User: The target is the DNA primase/polymerase bifunctional N-terminal domain-containing protein from Streptomyces.

Target sequence: MLPAAQLASRPLNVKVGADFDIVVLPEEQARKAVDALAHCRPHPIGAAMARRSEWVLFLPPGSGLGAQWPTPARHFDSGTLQVPPLLTVCEEPRWVRLGNTVHGGRAYTAPLVLHPLLPLLG

Starting binder: HEEYFSKAFFKEYMKAIKEIIKKIKKKGKSKDAAKKKFKPLIKKALKKAPKDGDDEYKKYIKEEAEIAFKVLFPLLFNQ

Structure prediction before any mutation:
Amino acid sequence: MLPAAQLASRPLNVKVGADFDIVVLPEEQARKAVDALAHCRPHPIGAAMARRSEWVLFLPPGSGLGAQWPTPARHFDSGTLQVPPLLTVCEEPRWVRLGNTVHGGRAYTAPLVLHPLLPLLG
Amino acid sequence: HEEYFSKAFFKEYMKAIKEIIKKIKKKGKSKDAAKKKFKPLIKKALKKAPKDGDDEYKKYIKEEAEIAFKVLFPLLFNQ
């Protein structure tokens, strides 16, 4: 799903909850999370796109964890998301990370790492 | 396609995380004491993972939890 949207000639609307869930969080918090995990190989934060002052992270489907994600992060398992091509002239939305998940060869962010990390970032 | 996490697994995982945080906040607790608590709780939680998910799914969840341990541990000890 994401690779096909990334190779398209224009932004595509993709379904959330089928091939992935998303977490939306402020850019500052997302960048702190990336920096806090800089020593992990492979990096636990996968593909990310930015819009306004927020990043959208892509997680495996069903990553709701049975609990709310810590504010200000928000998890979604339904709806649609406009995803930009890799080579876009538009600044919003835009790709900021192309992904490198730990396992499965997918561009997912690791929810068991991200979820408990977020409250620890000031 | 199965849920990425079962309710039972996540409950046990979050218990492990809370216990580690508690041990770290109690001054004088060692890194080894927290590690000793975390790994058995994760192993117990993995027994509650969906059985239909197969062995590859279980390995993936275990490795993700182990990465979380490696990352959270230094942050909680104020590296």

All structures and outcomes here are computed predictions, not measurements.

After Y4->T, does the binder attach to the target better than before?

Model: No, it is predicted to attach about as before. The loop tyrosine rests against target P60 and P111, while threonine finds no lasting contact. A new hydrogen bond from binder Q79 to the target's L120 backbone may compensate. The starting binder remains the reference, the design each mutation is made in and compared with.

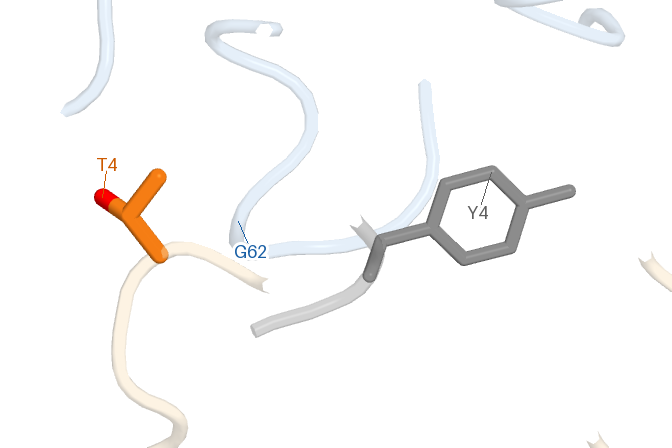
Y4->T near target G62, with the old binder laid onto the new pose, the old side chain gray, the new one orange and the target blue. Here and below, any dashes link polar atoms that lie close in one sampled model; the description keeps to bonds found in a majority of the models.

User: Does Y13->N make the binder stickier?

Model: No, less sticky in the prediction. In helix 1, binder Y13 lies against target L112 and hydrogen bonds to its backbone. Asparagine is probably too short to do both, though this variant cannot be placed reliably on the target.

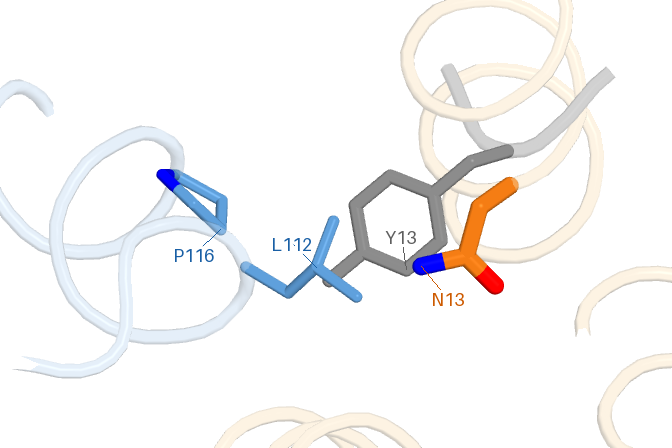
Y13->N beside target L112 and P116.

User: Imagine a binder differing from the reference only by I21->F. How does its affinity compare?

Model: Its predicted affinity is higher. The helix 1 isoleucine has no consistent contact with the target, whereas phenylalanine reaches target L120. The longer nonpolar side chain plausibly closes a gap there. This variant becomes the reference.

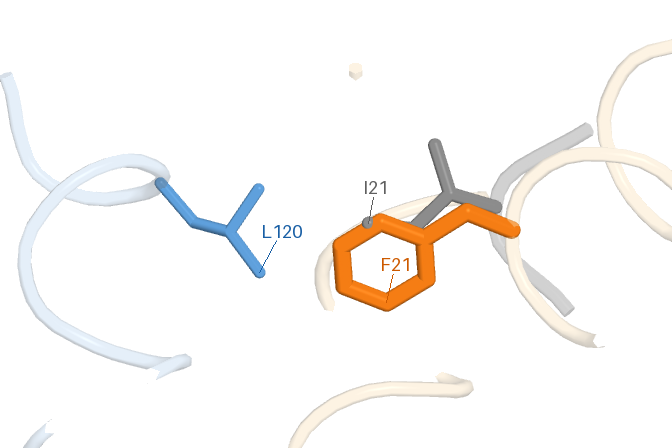
I21->F beside target L120.

User: For binding, is S6->F an upgrade or a downgrade?

Model: A large predicted downgrade. Binder S6 sits in a loop and has no stable target partner, and with phenylalanine the binding pose is uncertain. Contacts do not explain the loss, though a bulky ring might disturb the loop.

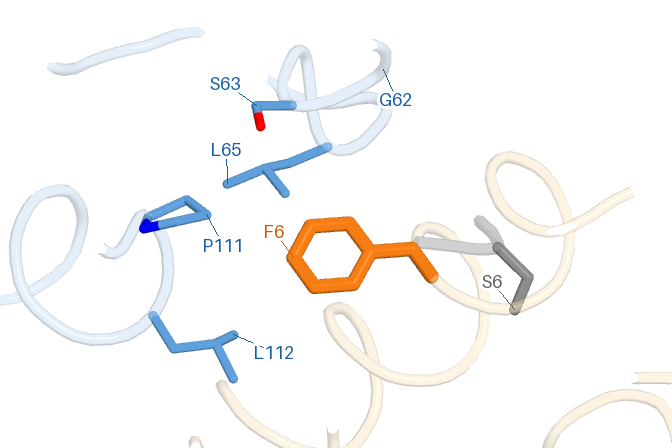
S6->F with target G62, S63, L65, P111 and L112.

User: Does the binder attach better after V71->L?

Model: No, it is expected to attach less well. Binder V71, in helix 3, meets target L37, but the leucine variant has no dependable pose. Both side chains are hydrophobic, so size or shape may be the problem.

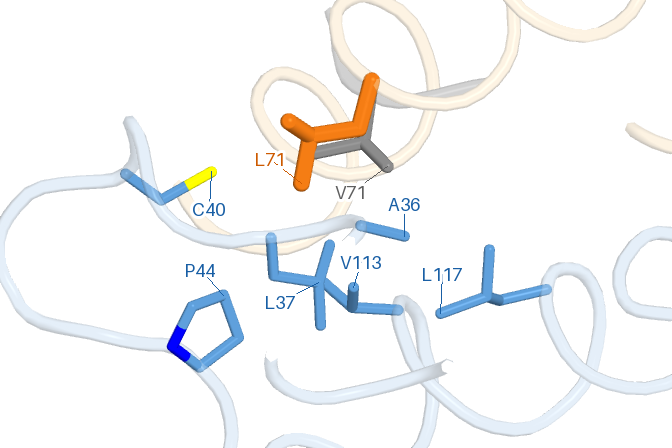
V71->L among target A36, L37, C40, P44, V113 and L117.

User: Is it stickier with F5->V?

Model: Yes, far stickier as modelled. The loop phenylalanine touches target S63, P111 and L112, and valine keeps only L112. Meanwhile, binder Y4 gains a backbone-to-backbone hydrogen bond with target G62, binder F10 gains contact with target L65 as binder E3 and K7 lose it, and binder L75 reaches target A36. The smaller residue may let its neighbors settle better. The reference now carries I21->F and F5->V.

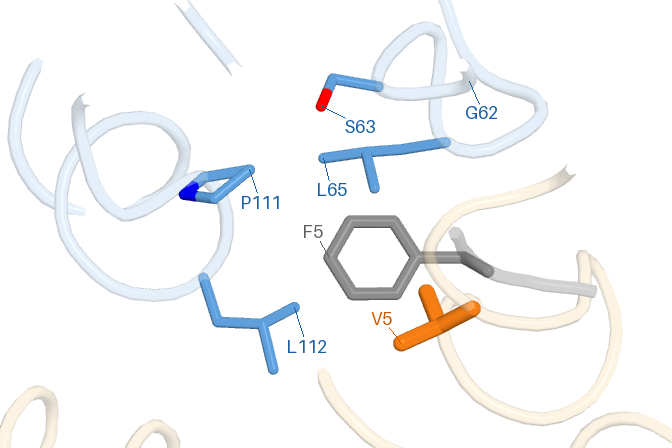
F5->V with target G62, S63, L65, P111 and L112.

User: How does affinity compare if the only change is I61->V?

Model: Predicted affinity is much lower. Binder I61, in helix 3, only grazes target L112, and valine loses that touch. Binder E64 also loses its contacts with target A110 and L112, including a hydrogen bond. New contacts form elsewhere, but the missing methyl group seems to help hold this region in position.

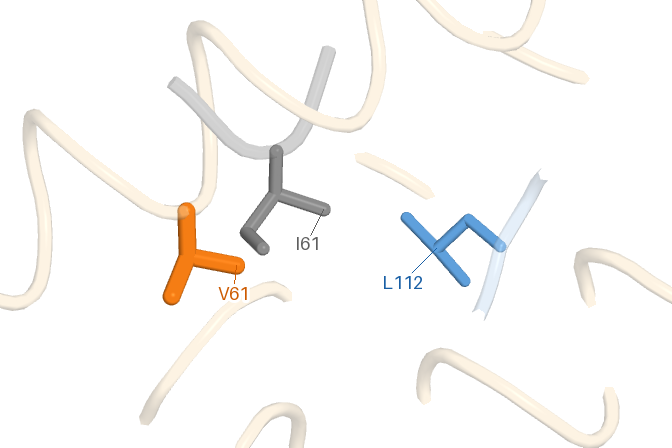
I61->V beside target L112.

User: Is Y13->K an upgrade or a downgrade?

Model: A steep downgrade in predicted binding. Where tyrosine hydrogen bonds to target L112, lysine leaves the binder without a trustworthy pose. A flexible, charged chain is probably a poor substitute for a ring beside leucine.

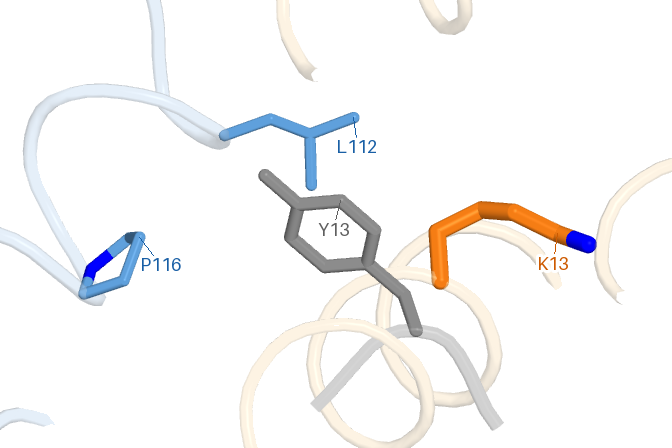
Y13->K beside target L112 and P116.

User: With E64->K, does the binder attach better?

Model: No, it is predicted to attach far less well. Binder E64, in helix 3, forms a salt bridge with target R106 and a hydrogen bond to the target's L112 backbone. Lysine still touches target A110 and L112 but makes neither bond, and its positive charge may repel the arginine. The pose shifts, and binder Y4 loses target P60, G62 and P111.

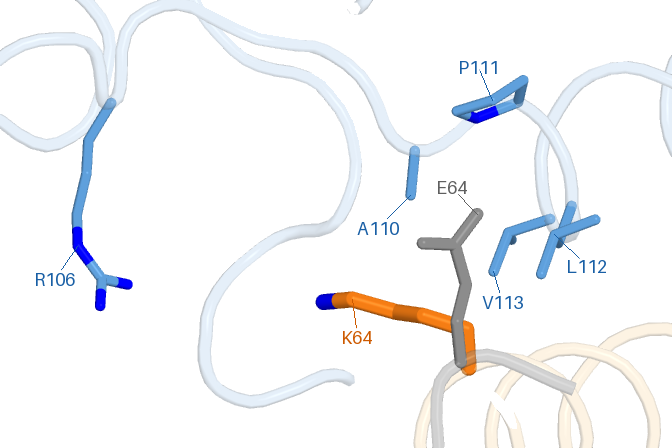
E64->K with target R106, A110, P111, L112 and V113.

User: Does F10->G make it stickier?

Model: No, much less sticky in the prediction. From helix 1, binder F10 nestles among target L65, A67, L112 and H115. Glycine has no side chain to fill that space and may also loosen the helix. The variant's placement is unresolved.

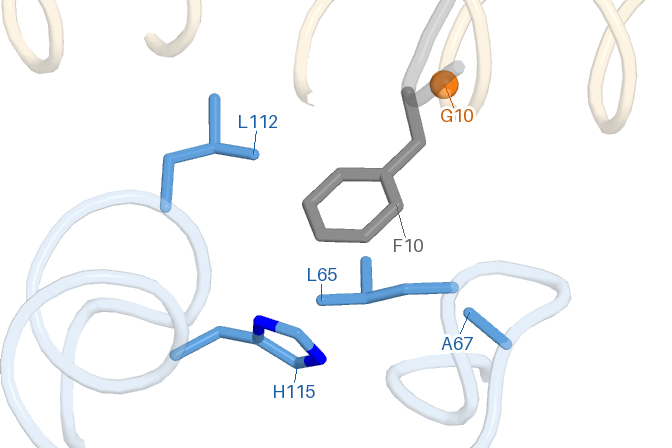
F10->G laid onto the earlier design's pose, with target L65, A67, L112 and H115.

User: Suppose the mutation is F10->L instead. How does affinity compare?

Model: Computed affinity is lower than the reference's. Leucine keeps target L65 but gives up A67, L112 and H115. Binder M14 picks up target H115, yet the smaller side chain apparently fills the site only partly.

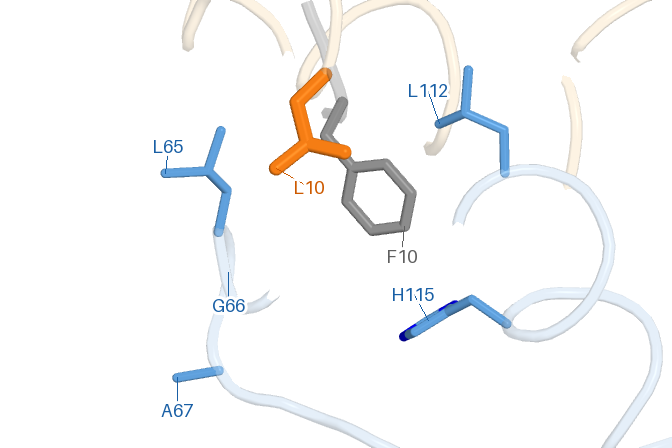
F10->L with target L65, G66, A67, L112 and H115.

User: Is E2->D an upgrade or a downgrade?

Model: Neither; it is a predicted sideways move. Either acidic residue in this loop just brushes target P61 and G62, so length seems to matter little. The reference keeps E2.

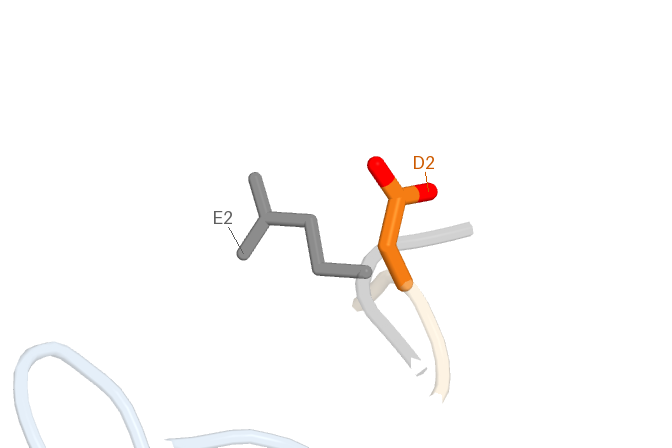
E2->D, with no target residue close enough to draw.

User: Does the binder attach better after Y13->F?

Model: No, modelled attachment is far weaker. The ring still meets target L112, but without the hydroxyl it cannot hydrogen bond to that residue's backbone. Binder L75 also loses target A36. Together with the asparagine and lysine variants, this suggests the site needs a hydrogen-bonding group held in place by a ring.

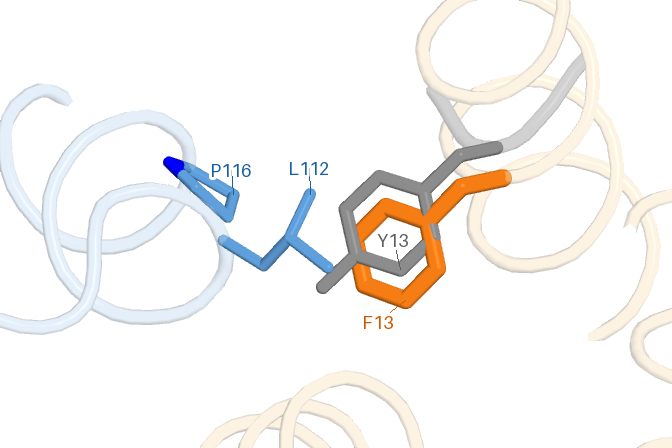
Y13->F beside target L112 and P116.

User: Is the Y4->K variant stickier?

Model: No, it is predicted to be far less sticky. Tyrosine lies against target P60 and P111, with a backbone hydrogen bond to target G62, while lysine merely skims P61 and G62. Binder E64 also loses its hydrogen bond to target L112. The proline rings probably suit a flat aromatic partner better.

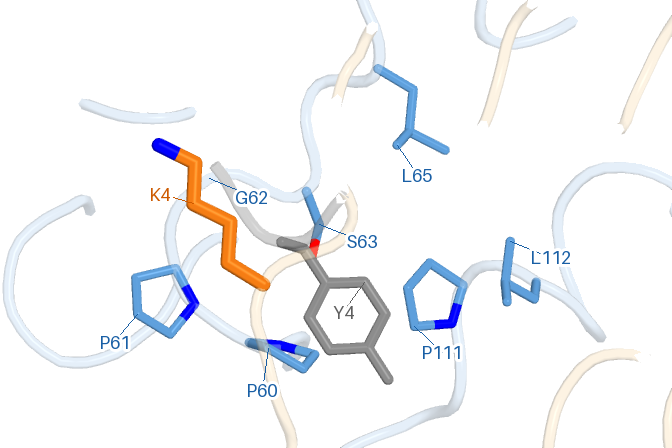
Y4->K with target residues including P60, P61, G62 and P111.

User: What happens to affinity with Y4->Q alone?

Model: Expected affinity falls sharply. Glutamine makes only glancing contact with target P61, and binder E64 again parts from target A110 and L112. Since glutamine is neutral, charge alone is unlikely to explain the losses at this position.

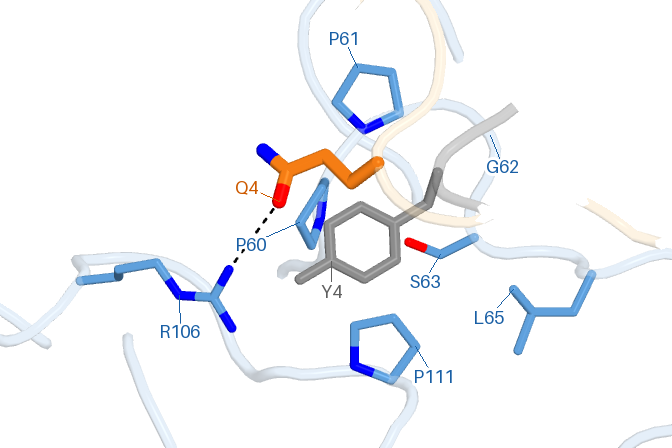
Y4->Q with target residues including P60, P61, G62 and P111.

User: And Y4->A, upgrade or downgrade?

Model: A large computed downgrade. Alanine touches only target G62, and binder E64 loses the same partners. Yet Y4->T is roughly neutral in the starting binder. The tyrosine may become important only in the arrangement that follows F5->V, although threonine is untested in that setting.

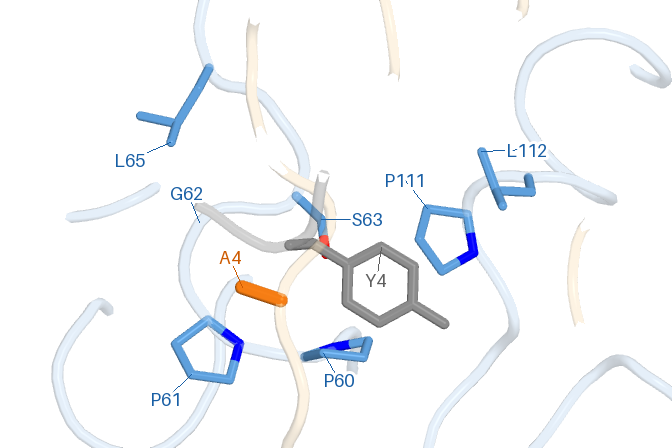
Y4->A with target residues including P60, G62, P111 and L112.

User: Does F10->W help the binder attach?

Model: No, it attaches much less well in the prediction. Tryptophan reaches the same target residues as phenylalanine, but binder V5 loses contact with target L112, and binder E64 loses its hydrogen bond there. The larger ring may push those neighbors out of place. With glycine and leucine also worse, the site appears selective for size.

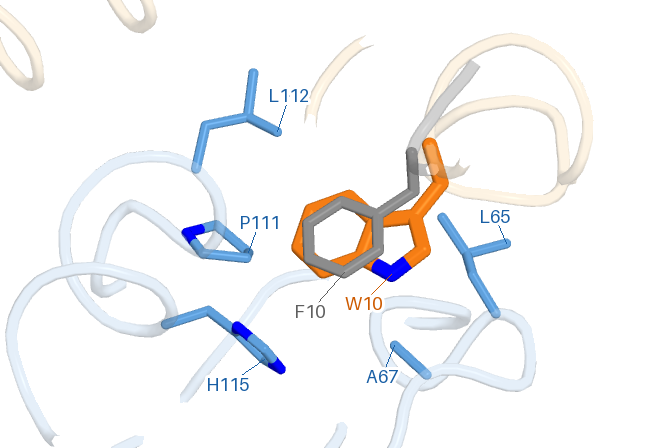
F10->W with target L65, A67, P111, L112 and H115.

User: Does L75->N make the binder stickier?

Model: No, about equally sticky as modelled. This helix 3 position loses target A36, while binder V71 and L76 lose target C40 and L120, respectively. Those contacts seem to add little here. The reference keeps L75.

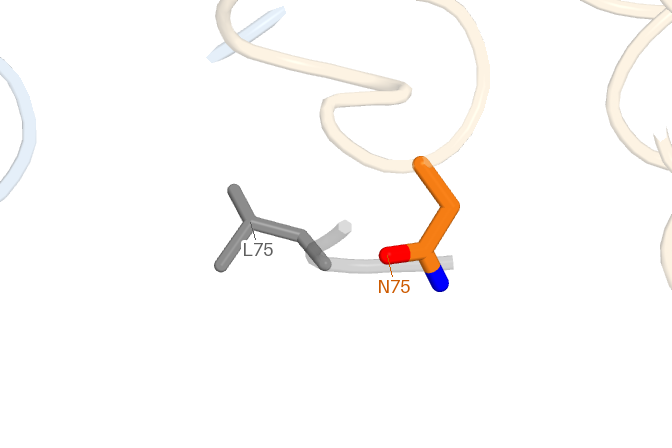
L75->N, with the old binder laid onto the new pose and no target residue close enough to draw.

User: How does affinity compare with the reference after P40->G?

Model: Predicted affinity is higher. Neither residue at this helix 2 position makes lasting contact with the target, and binder F9 and L75 lose target L112 and A36, respectively, so contacts do not explain the gain. Removing proline might relax the helix. The mutation is carried forward.

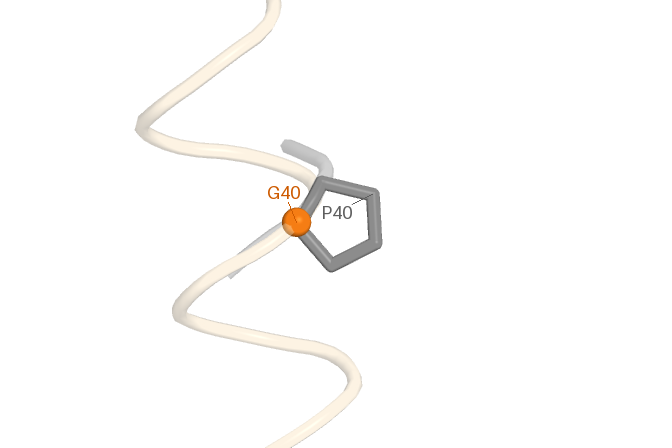
P40->G, with no target residue near enough to show.

User: Which design is best overall?

Model: The one combining F5->V, I21->F and P40->G. It is predicted to bind far better than the start, with a confidently modelled interface.

Final binder: HEEYVSKAFFKEYMKAIKEIFKKIKKKGKSKDAAKKKFKGLIKKALKKAPKDGDDEYKKYIKEEAEIAFKVLFPLLFNQ

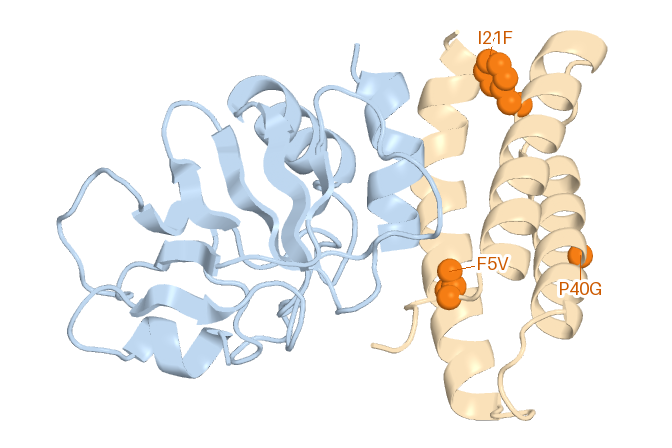
The final complex, with the target pale blue, the binder pale orange and side chains that differ from the start as orange spheres.

User: What does this target want from a binder?

Model: The predictions favor a close hydrophobic fit around target L112, secured by hydrogen bonds to its backbone from binder Y13 and E64. That calls for tyrosine, hydroxyl included, at binder position 13, and an acidic side chain at 64, which also pairs with target R106. They favor phenylalanine at binder position 10, isoleucine at 61, and tyrosine at 4 against target P60 and P111, with a compact valine at 5. Farther along, binder V71 suits target L37, and phenylalanine at binder position 21 helps, although its contact with target L120 does not persist in the final model. Glycine is preferred to proline at binder position 40 for unclear reasons, while positions 2 and 75 tolerate the mutations tried.

In the binder, the predictions argue against reversing the charge at 64, replacing either key tyrosine, shrinking or enlarging F10, trimming I61, or adding bulk at 6 or 71.